User: The target is a DUF6140 family protein from Bacteroidales: MALFKVSVIRSYRGPSVVIEPGMSVQVSQFQLIDPVCFNGGQSVQDAFMRIYGIDLKKAGLLNVAYLRSERIG

The starting antibody Fv, numbered sequentially along each chain: VH: QVQLVESGPEMRKPGESLKISCKTSGYNFKFYFMAWVRQLPGKGLQWMGIIYPEEGDTRYHPSVQGHVTMSTDSSLTTAYLQWSSLKASDTGIYYCARDYNTFSYSSRIESWGQGTLVTVSS VL: DIQLTQSPDSLAVSLGERATINCKSSQSVYSSEYNLNLLAWYQHKSGQPPKLLFFWDNIRYSGVSDRFSGSGSGTDFTLTIDNLQAEDVALYYCQHGLTTPSNFGQGTKLEIK

In silico complex, binder last:
Amino acid sequence: MALFKVSVIRSYRGPSVVIEPGMSVQVSQFQLIDPVCFNGGQSVQDAFMRIYGIDLKKAGLLNVAYLRSERIG
Amino acid sequence: QVQLVESGPEMRKPGESLKISCKTSGYNFKFYFMAWVRQLPGKGLQWMGIIYPEEGDTRYHPSVQGHVTMSTDSSLTTAYLQWSSLKASDTGIYYCARDYNTFSYSSRIESWGQGTLVTVSS
Amino acid sequence: DIQLTQSPDSLAVSLGERATINCKSSQSVYSSEYNLNLLAWYQHKSGQPPKLLFFWDNIRYSGVSDRFSGSGSGTDFTLTIDNLQAEDVALYYCQHGLTTPSNFGQGTKLEIK
């Protein structure tokens, strides 16, 4: 089981969503694939919704232009 | 911040051995592939191969397979590139490079060493 | 193995004008695992290590000027530099990450005209 820290690397300020560098979540998965790309990024989507109340997918932000993954475990 | 610091310039004669190093800091060394990329005189960048420190898994470009050896020492967070018998055609600049991905091949290289000049001449 | 061919091998462009560099792969660099084209662009200035410009599906890397743009998919990719500045004089390379060997293109030398 690998543990990833997924961090915002680019700010976005839209009508219903604001993200800034420094925001991050942790997700676990068995696959050594970027969590933002794996399974449509669902684990990252769920974690941002749980921690920040942000629907990244609806805002068009669930992608590697805004999010960087780092394996930490 | 991620840092890759390579060993200094080397001068050798053909047939001699050499081992150059890439000392890393600022990330979990064993979780990321380390690539080696060279630039020979008058040539472009050439991908030489990758090593995955956790398992020691290596892939070499066919043009260097059997001529160079890549290795790591995880306790020193250091990658190595070595030749048992240098050729004059090995003269060039050698970069270590950390790929972004923990599984993928060299497709997004965000961090580079400063380069090691290797000069092989009689 | 996937080969990358850049065109032109060299070009000279006047300050303030547009430079265009093409990269063609011998087969698609699209990854079904990532759902992205695994192609990157690098700038290599004399005396410095290479610097990442663009990665996967033409995403600009952090800190890269908006004068640079990347486009293309599959087998055909383009790097465009608008309003050319003196500091843009360098060698430029595409690289794929779909398989090993993860070859670079042969490079394109950009000079001021």

All structures and binding changes here are computed predictions, not laboratory measurements.

Step 1 is VH N28A/E110Y. Asn28 grazes target Arg71 and Ile72, and Glu110 forms a salt bridge with target Arg68. What happens?

Model: It ranks lower, so the starting design remains the incumbent. No reliable pose emerges, though losing the charge pair is a plausible cause.

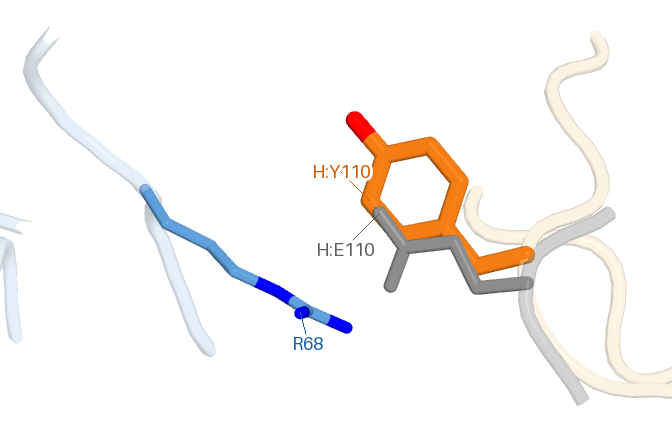
VH E110Y beside target Arg68, with old side chains gray, new ones orange and target residues blue. In every panel, a dashed line is a polar contact in that particular model; only those that persist from model to model count as bonds in the text.

User: Step 2 is VH T102Q with VL E33S. Thr102 rests against target Arg71, and Glu33 against target Ile33.

Model: The pair is predicted to bind more tightly and becomes the incumbent. Gln102 hydrogen-bonds to the target backbone at Ser69 and Arg71, while Ser33 only brushes target Cys37. VH Phe103 gains contact with target Phe4, Asp34 and Pro35, although VH Tyr32, Tyr52 and Tyr100 lose hydrogen bonds. Glutamine's longer reach to the strand may help settle CDR-H3.

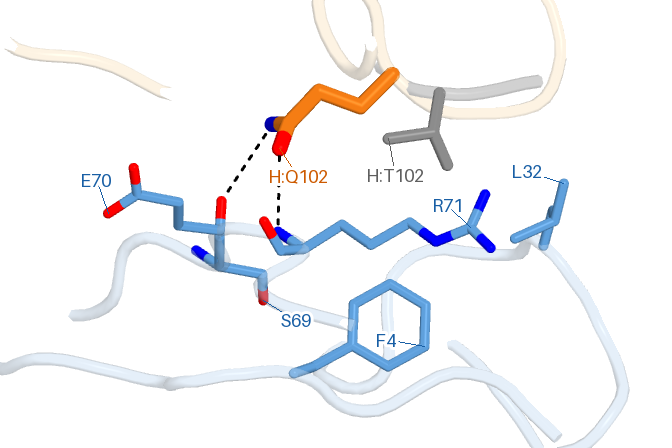
VH T102Q with target Phe4, Leu32, Ser69, Glu70 and Arg71.

User: Step 3 combines VH N101D and VL L36M. Asn101 has no lasting target contact, and Leu36 grazes target Val64.

Model: Predicted binding is weaker, and neither is kept. Asp101 makes no lasting contact either. Met36 settles against target Val64 while VL Ile59 leaves it, an exchange that does not clearly explain the decline.

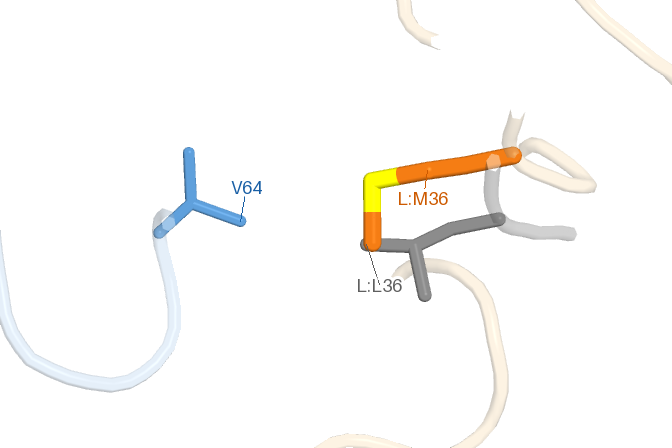
VL L36M with target Val64.

User: What about VH N101D/R108A in step 4? Asn101 is clear of the target, while Arg108 lies near target Arg68.

Model: This ranks higher and is the new incumbent. Ala108 stays off the target, and Asp101 approaches the similarly charged target Asp34. The backbone of VH Tyr100 now hydrogen-bonds to target Arg68, though its bond to Asp34 and that of VH Gln102 to target Ser69 disappear. Relief of arginine repulsion is a likely reason, but R108A is not tested alone.

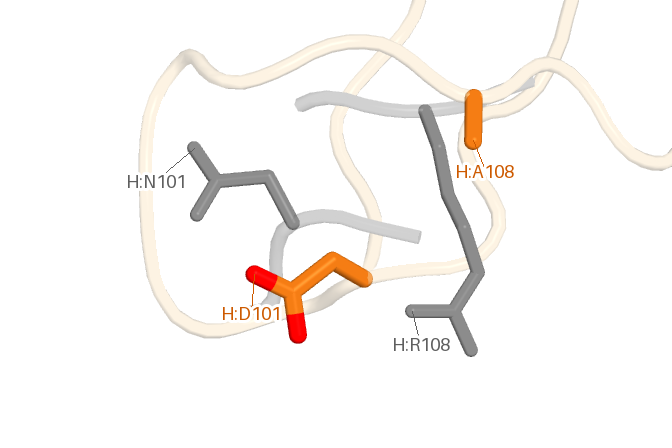
VH N101D/R108A, with no target residue near enough to be drawn.

User: Step 5 is VH F31H/Q102A. Phe31 lies across target Arg71, Ile72 and Gly73; Gln102 touches target Glu70 and bonds to the Arg71 backbone.

Model: It ranks far lower and is dropped. The pose is uncertain, but a more polar ring and a missing amide could loosen two holds on the same strand.

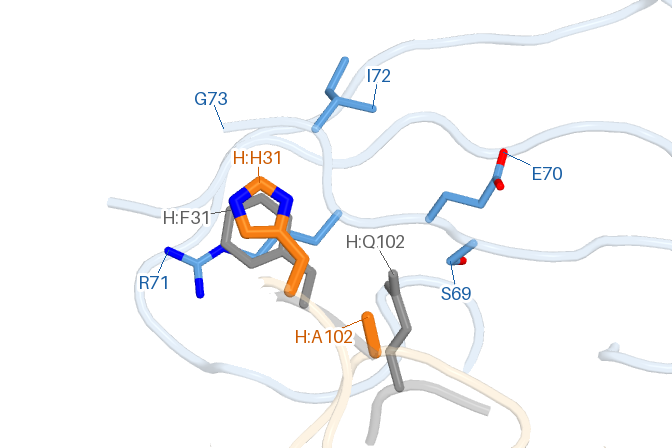
VH F31H/Q102A along target Ser69 to Gly73.

User: Step 6 pairs VH Q102R with VL I59V. Gln102 holds that strand, and Ile59 touches target Ala65.

Model: They are predicted to impair binding severely, so the incumbent stays. With no dependable pose, I can only suggest that another positive charge fits poorly near target Arg68 and Arg71.

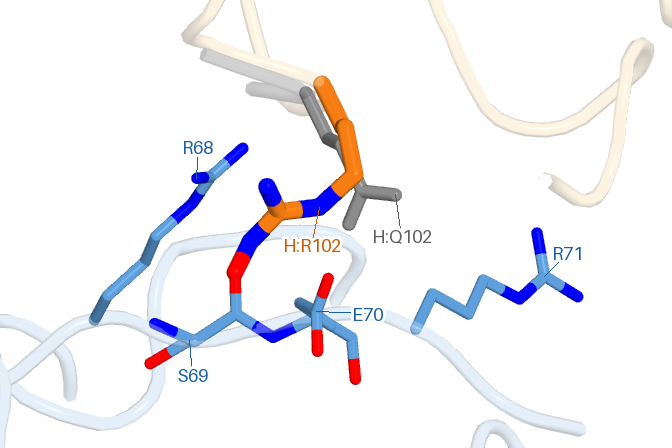
VH Q102R with target Arg68 to Arg71.

User: And step 7, VH Y100S/F103L? Tyr100 leans on target Arg68 and bonds to it through its own backbone. Phe103 nestles among target Phe4, Leu32, Ile33, Asp34, Pro35 and Ser69.

Model: The design is predicted to bind much more weakly and is discarded. Its placement is unresolved; removing two aromatic rings probably sacrifices considerable buried surface.

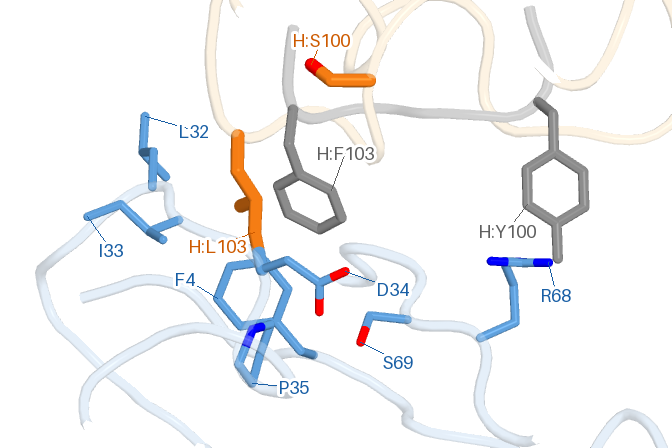
VH Y100S/F103L with target Phe4, Leu32 to Pro35, Arg68 and Ser69.

User: Step 8 is VH Y32R with VL I59L. Tyr32 hydrogen-bonds to target Glu70, and Ile59 meets target Ala65.

Model: The ranking falls sharply, leaving the incumbent in place. Leu59 touches both target Val64 and Ala65, and VH Gln102 regains its bond to target Ser69. Arg32, however, sits near target Arg68 instead of pairing with Glu70, so repulsion may outweigh those gains.

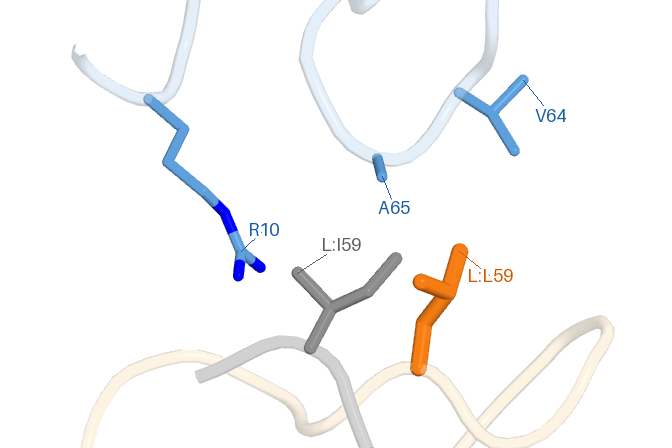
VL I59L with target Arg10, Val64 and Ala65.

User: Step 9 is VH F31L/F103S. Phe31 covers the target's last three residues, and Phe103 occupies the patch around target Phe4 and Leu32.

Model: Predicted binding is much weaker, and both are rejected. No trustworthy pose results. Serine in particular would be expected to leave that largely nonpolar patch uncovered.

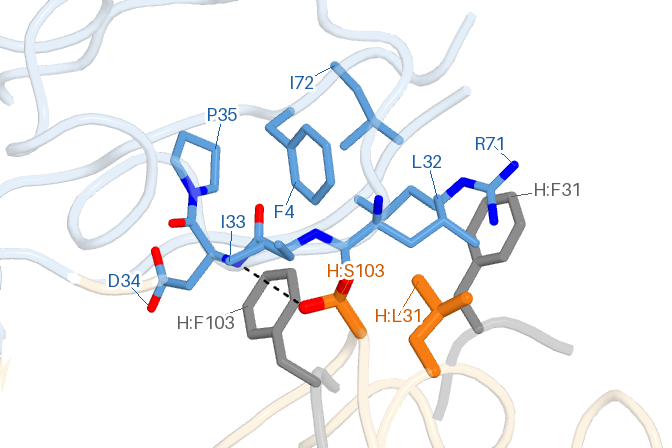
VH F31L/F103S with target Phe4, Leu32 to Pro35, Arg71 and Ile72.

User: In step 10, VH D99N joins VL D57A. Neither aspartate consistently touches the target.

Model: Together they are predicted to improve binding, and they enter the incumbent. Neither new residue makes steady contact, so the contacts offer no explanation. Removing two negative charges might alter loop shape or longer-range electrostatics.

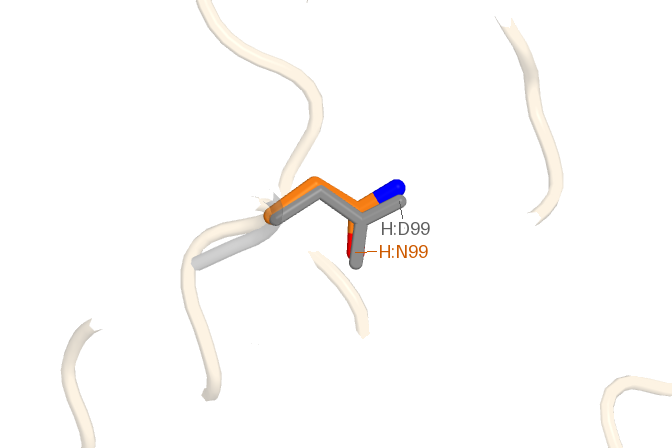
VH D99N, with no target residue near enough to be drawn.

User: Step 11 is VH R98H/F103L. Arg98 sits near target Arg68, and Phe103 fills its usual patch.

Model: It ranks far lower and is not kept. His98 stays clear of the target, while Leu103 no longer reaches target Pro35 or Ser69. The poorer fit may outweigh any relief of repulsion, or Arg98 may support the loop.

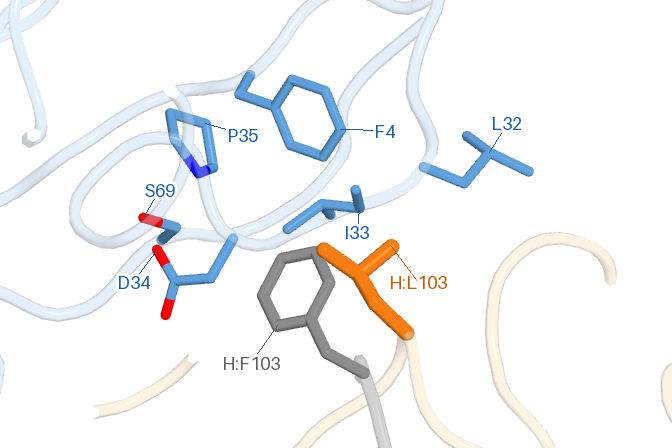
VH F103L with target Phe4, Leu32 to Pro35 and Ser69.

User: What of step 12, VH Y32F/E54Y? Tyr32 bonds to target Glu70, and Glu54 forms a salt bridge with target Arg71.

Model: The pair is predicted to bind more weakly, so the incumbent holds. Phe32 merely skims target Arg68 and Glu70, Tyr54 skims Arg71, and VH Gln102 stops packing against Arg71. The rings apparently cannot compensate for the lost hydroxyl and carboxylate.

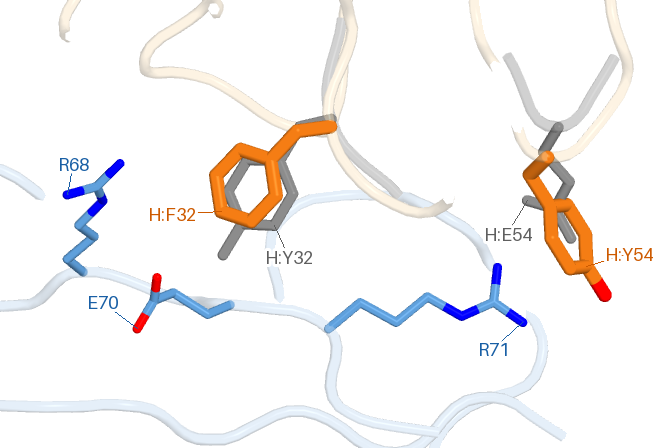
VH Y32F/E54Y with target Arg68, Glu70 and Arg71.

User: Step 13 combines VH F103L and VL S33Y. Phe103 is in its patch, and Ser33 brushes target Cys37.

Model: This is predicted to impair binding greatly and is set aside. Tyr33 rests on target Ile33, but Leu103 loses target Phe4, Pro35 and Ser69. Again, leucine seems to cover too little of the site.

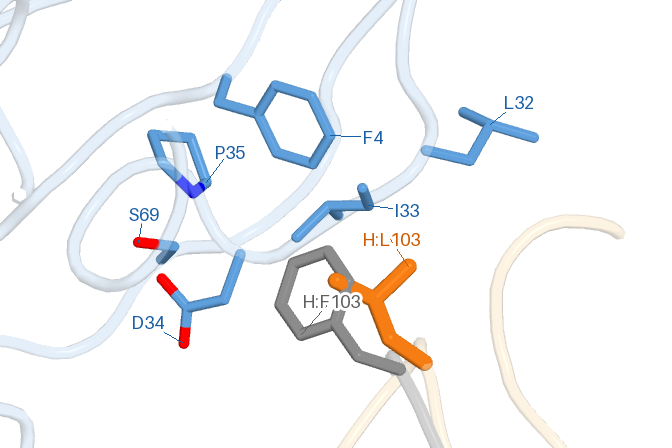
VH F103L with target Phe4, Leu32 to Pro35 and Ser69.

User: Step 14 changes the same two residues, with the same starting contacts: VH F103W and VL S33G.

Model: It ranks far lower, and the incumbent stands. Trp103 keeps phenylalanine's partners and adds a hydrogen bond to target Asp34. Gly33 loses touch with the target, and VL Tyr34 leaves target Val64. The contacts hardly explain so large a drop; a bulkier ring or a looser CDR-L1 could contribute.

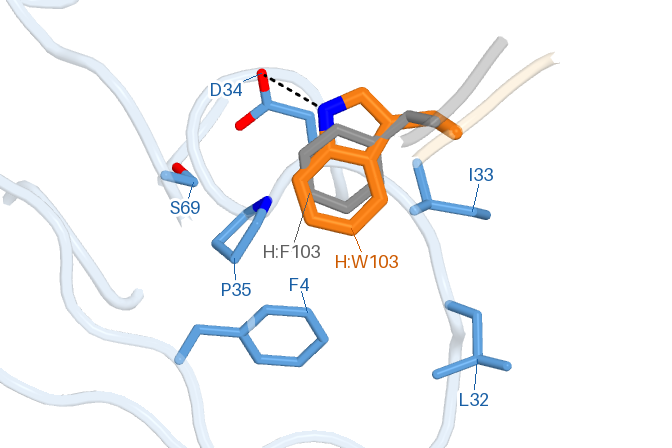
VH F103W with target Phe4, Leu32 to Pro35 and Ser69.

User: Step 15 is VH F103Y with VL S33G, again from Phe103 in its patch and Ser33 by target Cys37.

Model: Predicted binding is much weaker, so neither carries forward. Tyr103 bonds to the target Ser69 backbone but loses Leu32 and Pro35, while Gly33 still grazes target Cys37. The hydroxyl may shift the ring, although the glycine shared with step 14 could account for both declines.

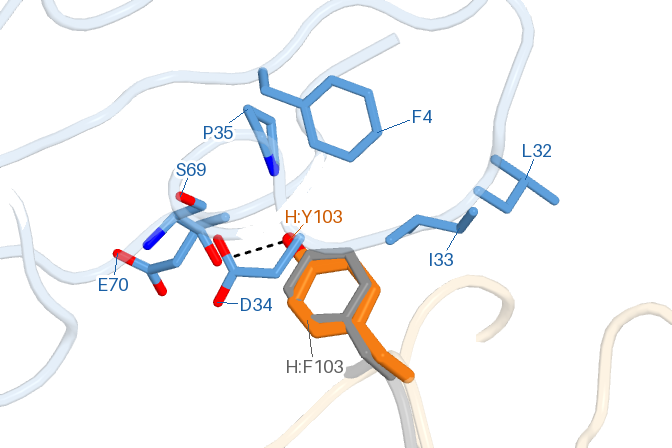
VH F103Y with target Phe4, Leu32 to Pro35, Ser69 and Glu70.

User: Step 16 is VH Q102S/S106P. Gln102 lies against target Glu70 and Arg71, bonding to the latter's backbone; Ser106 has no steady contact.

Model: The design ranks far lower and is dropped. Ser102 keeps the bond without the packing, and Pro106 stays off the target. At target Arg71, a hydrogen bond from VH Tyr52 replaces the VH Glu54 salt bridge, and VH Phe103 loses target Pro35. Serine may be too short, or proline may distort the loop.

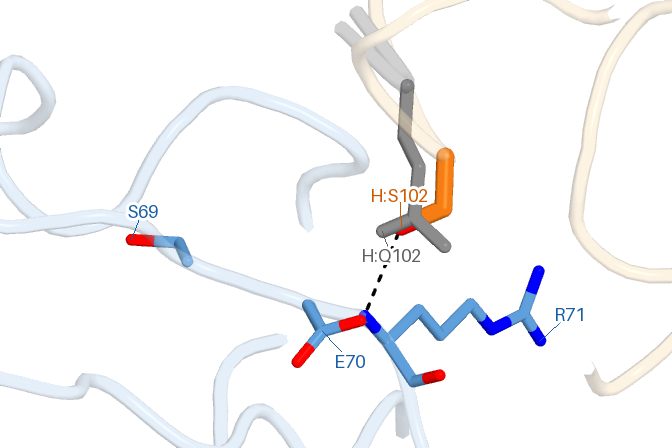
VH Q102S with target Ser69, Glu70 and Arg71.

User: How does step 17, VL L36M/W56F, fare? Leu36 grazes target Val64 and Ala65, and Trp56 presses against Val64.

Model: It is predicted to bind more tightly and becomes the incumbent. Met36 now packs against both target residues, and Phe56 retains Val64. A smaller ring may give flexible methionine room to settle, which could explain the contrast with step 3, though the background also differs.

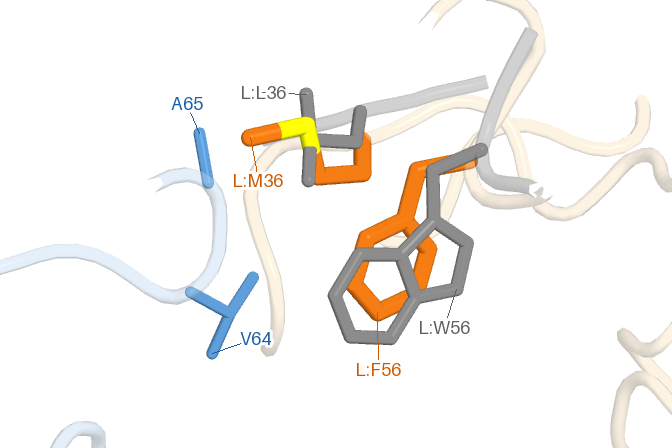
VL L36M/W56F with target Val64 and Ala65.

User: Step 18 is VH Y100D/E110W. Both residues engage target Arg68, Tyr100 through packing and a backbone hydrogen bond, Glu110 through a salt bridge.

Model: The ranking drops steeply, and the incumbent stays. Asp100 keeps the backbone bond and takes over the salt bridge, while Trp110 packs against target Arg68. The same kinds of contact survive, so their original geometry may be what matters.

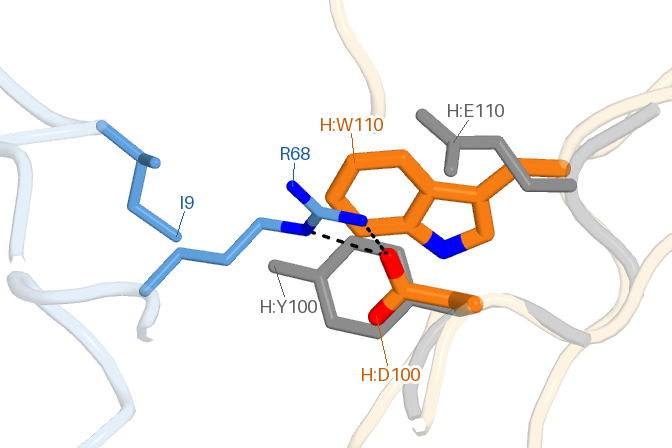
VH Y100D/E110W with target Ile9 and Arg68.

User: Which design is best overall?

Model: The one from step 17, which ranks far higher than the start and has a confidently predicted interface. It carries VH D99N/N101D/T102Q/R108A and VL E33S/L36M/W56F/D57A: VH: QVQLVESGPEMRKPGESLKISCKTSGYNFKFYFMAWVRQLPGKGLQWMGIIYPEEGDTRYHPSVQGHVTMSTDSSLTTAYLQWSSLKASDTGIYYCARNYDQFSYSSAIESWGQGTLVTVSS VL: DIQLTQSPDSLAVSLGERATINCKSSQSVYSSSYNMNLLAWYQHKSGQPPKLLFFFANIRYSGVSDRFSGSGSGTDFTLTIDNLQAEDVALYYCQHGLTTPSNFGQGTKLEIK

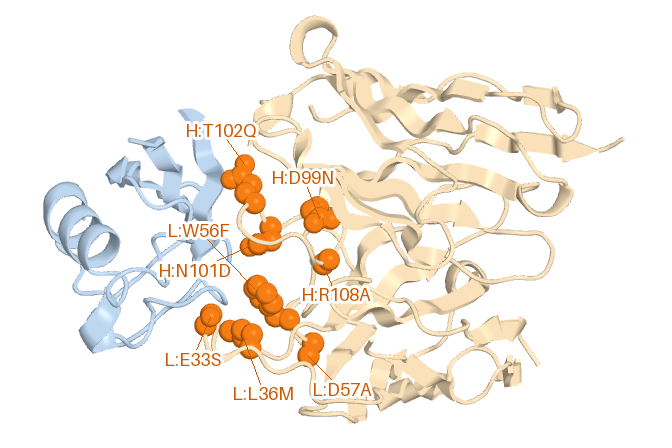
The whole final complex, with the target pale blue, the binder pale orange and side chains that differ from the start as orange spheres.

User: What does this target want from a binder?

Model: Substitutions come in pairs, so individual roles are inferred. Along the target strand from Arg68 to Gly73, the predictions favor acidic VH Glu110 and Glu54 opposite Arg68 and Arg71, with VH Tyr100 against Arg68. They also favor the VH Tyr32 hydroxyl at Glu70, a long neutral amide at VH 102 reaching the backbone, and VH Phe31 over the strand's end.

The target patch formed by Phe4, Leu32 to Pro35 and Ser69 appears to suit phenylalanine at VH 103, since every design replacing it ranks far lower. Target Val64 and Ala65 favor hydrophobic partners, here VL Met36, Phe56 and Ile59.

The predictions argue against adding positive charge near target Arg68, trading the two glutamates for aromatics, or shrinking VH 102 and 103. An extra hydrogen bond does not by itself make a design rank higher.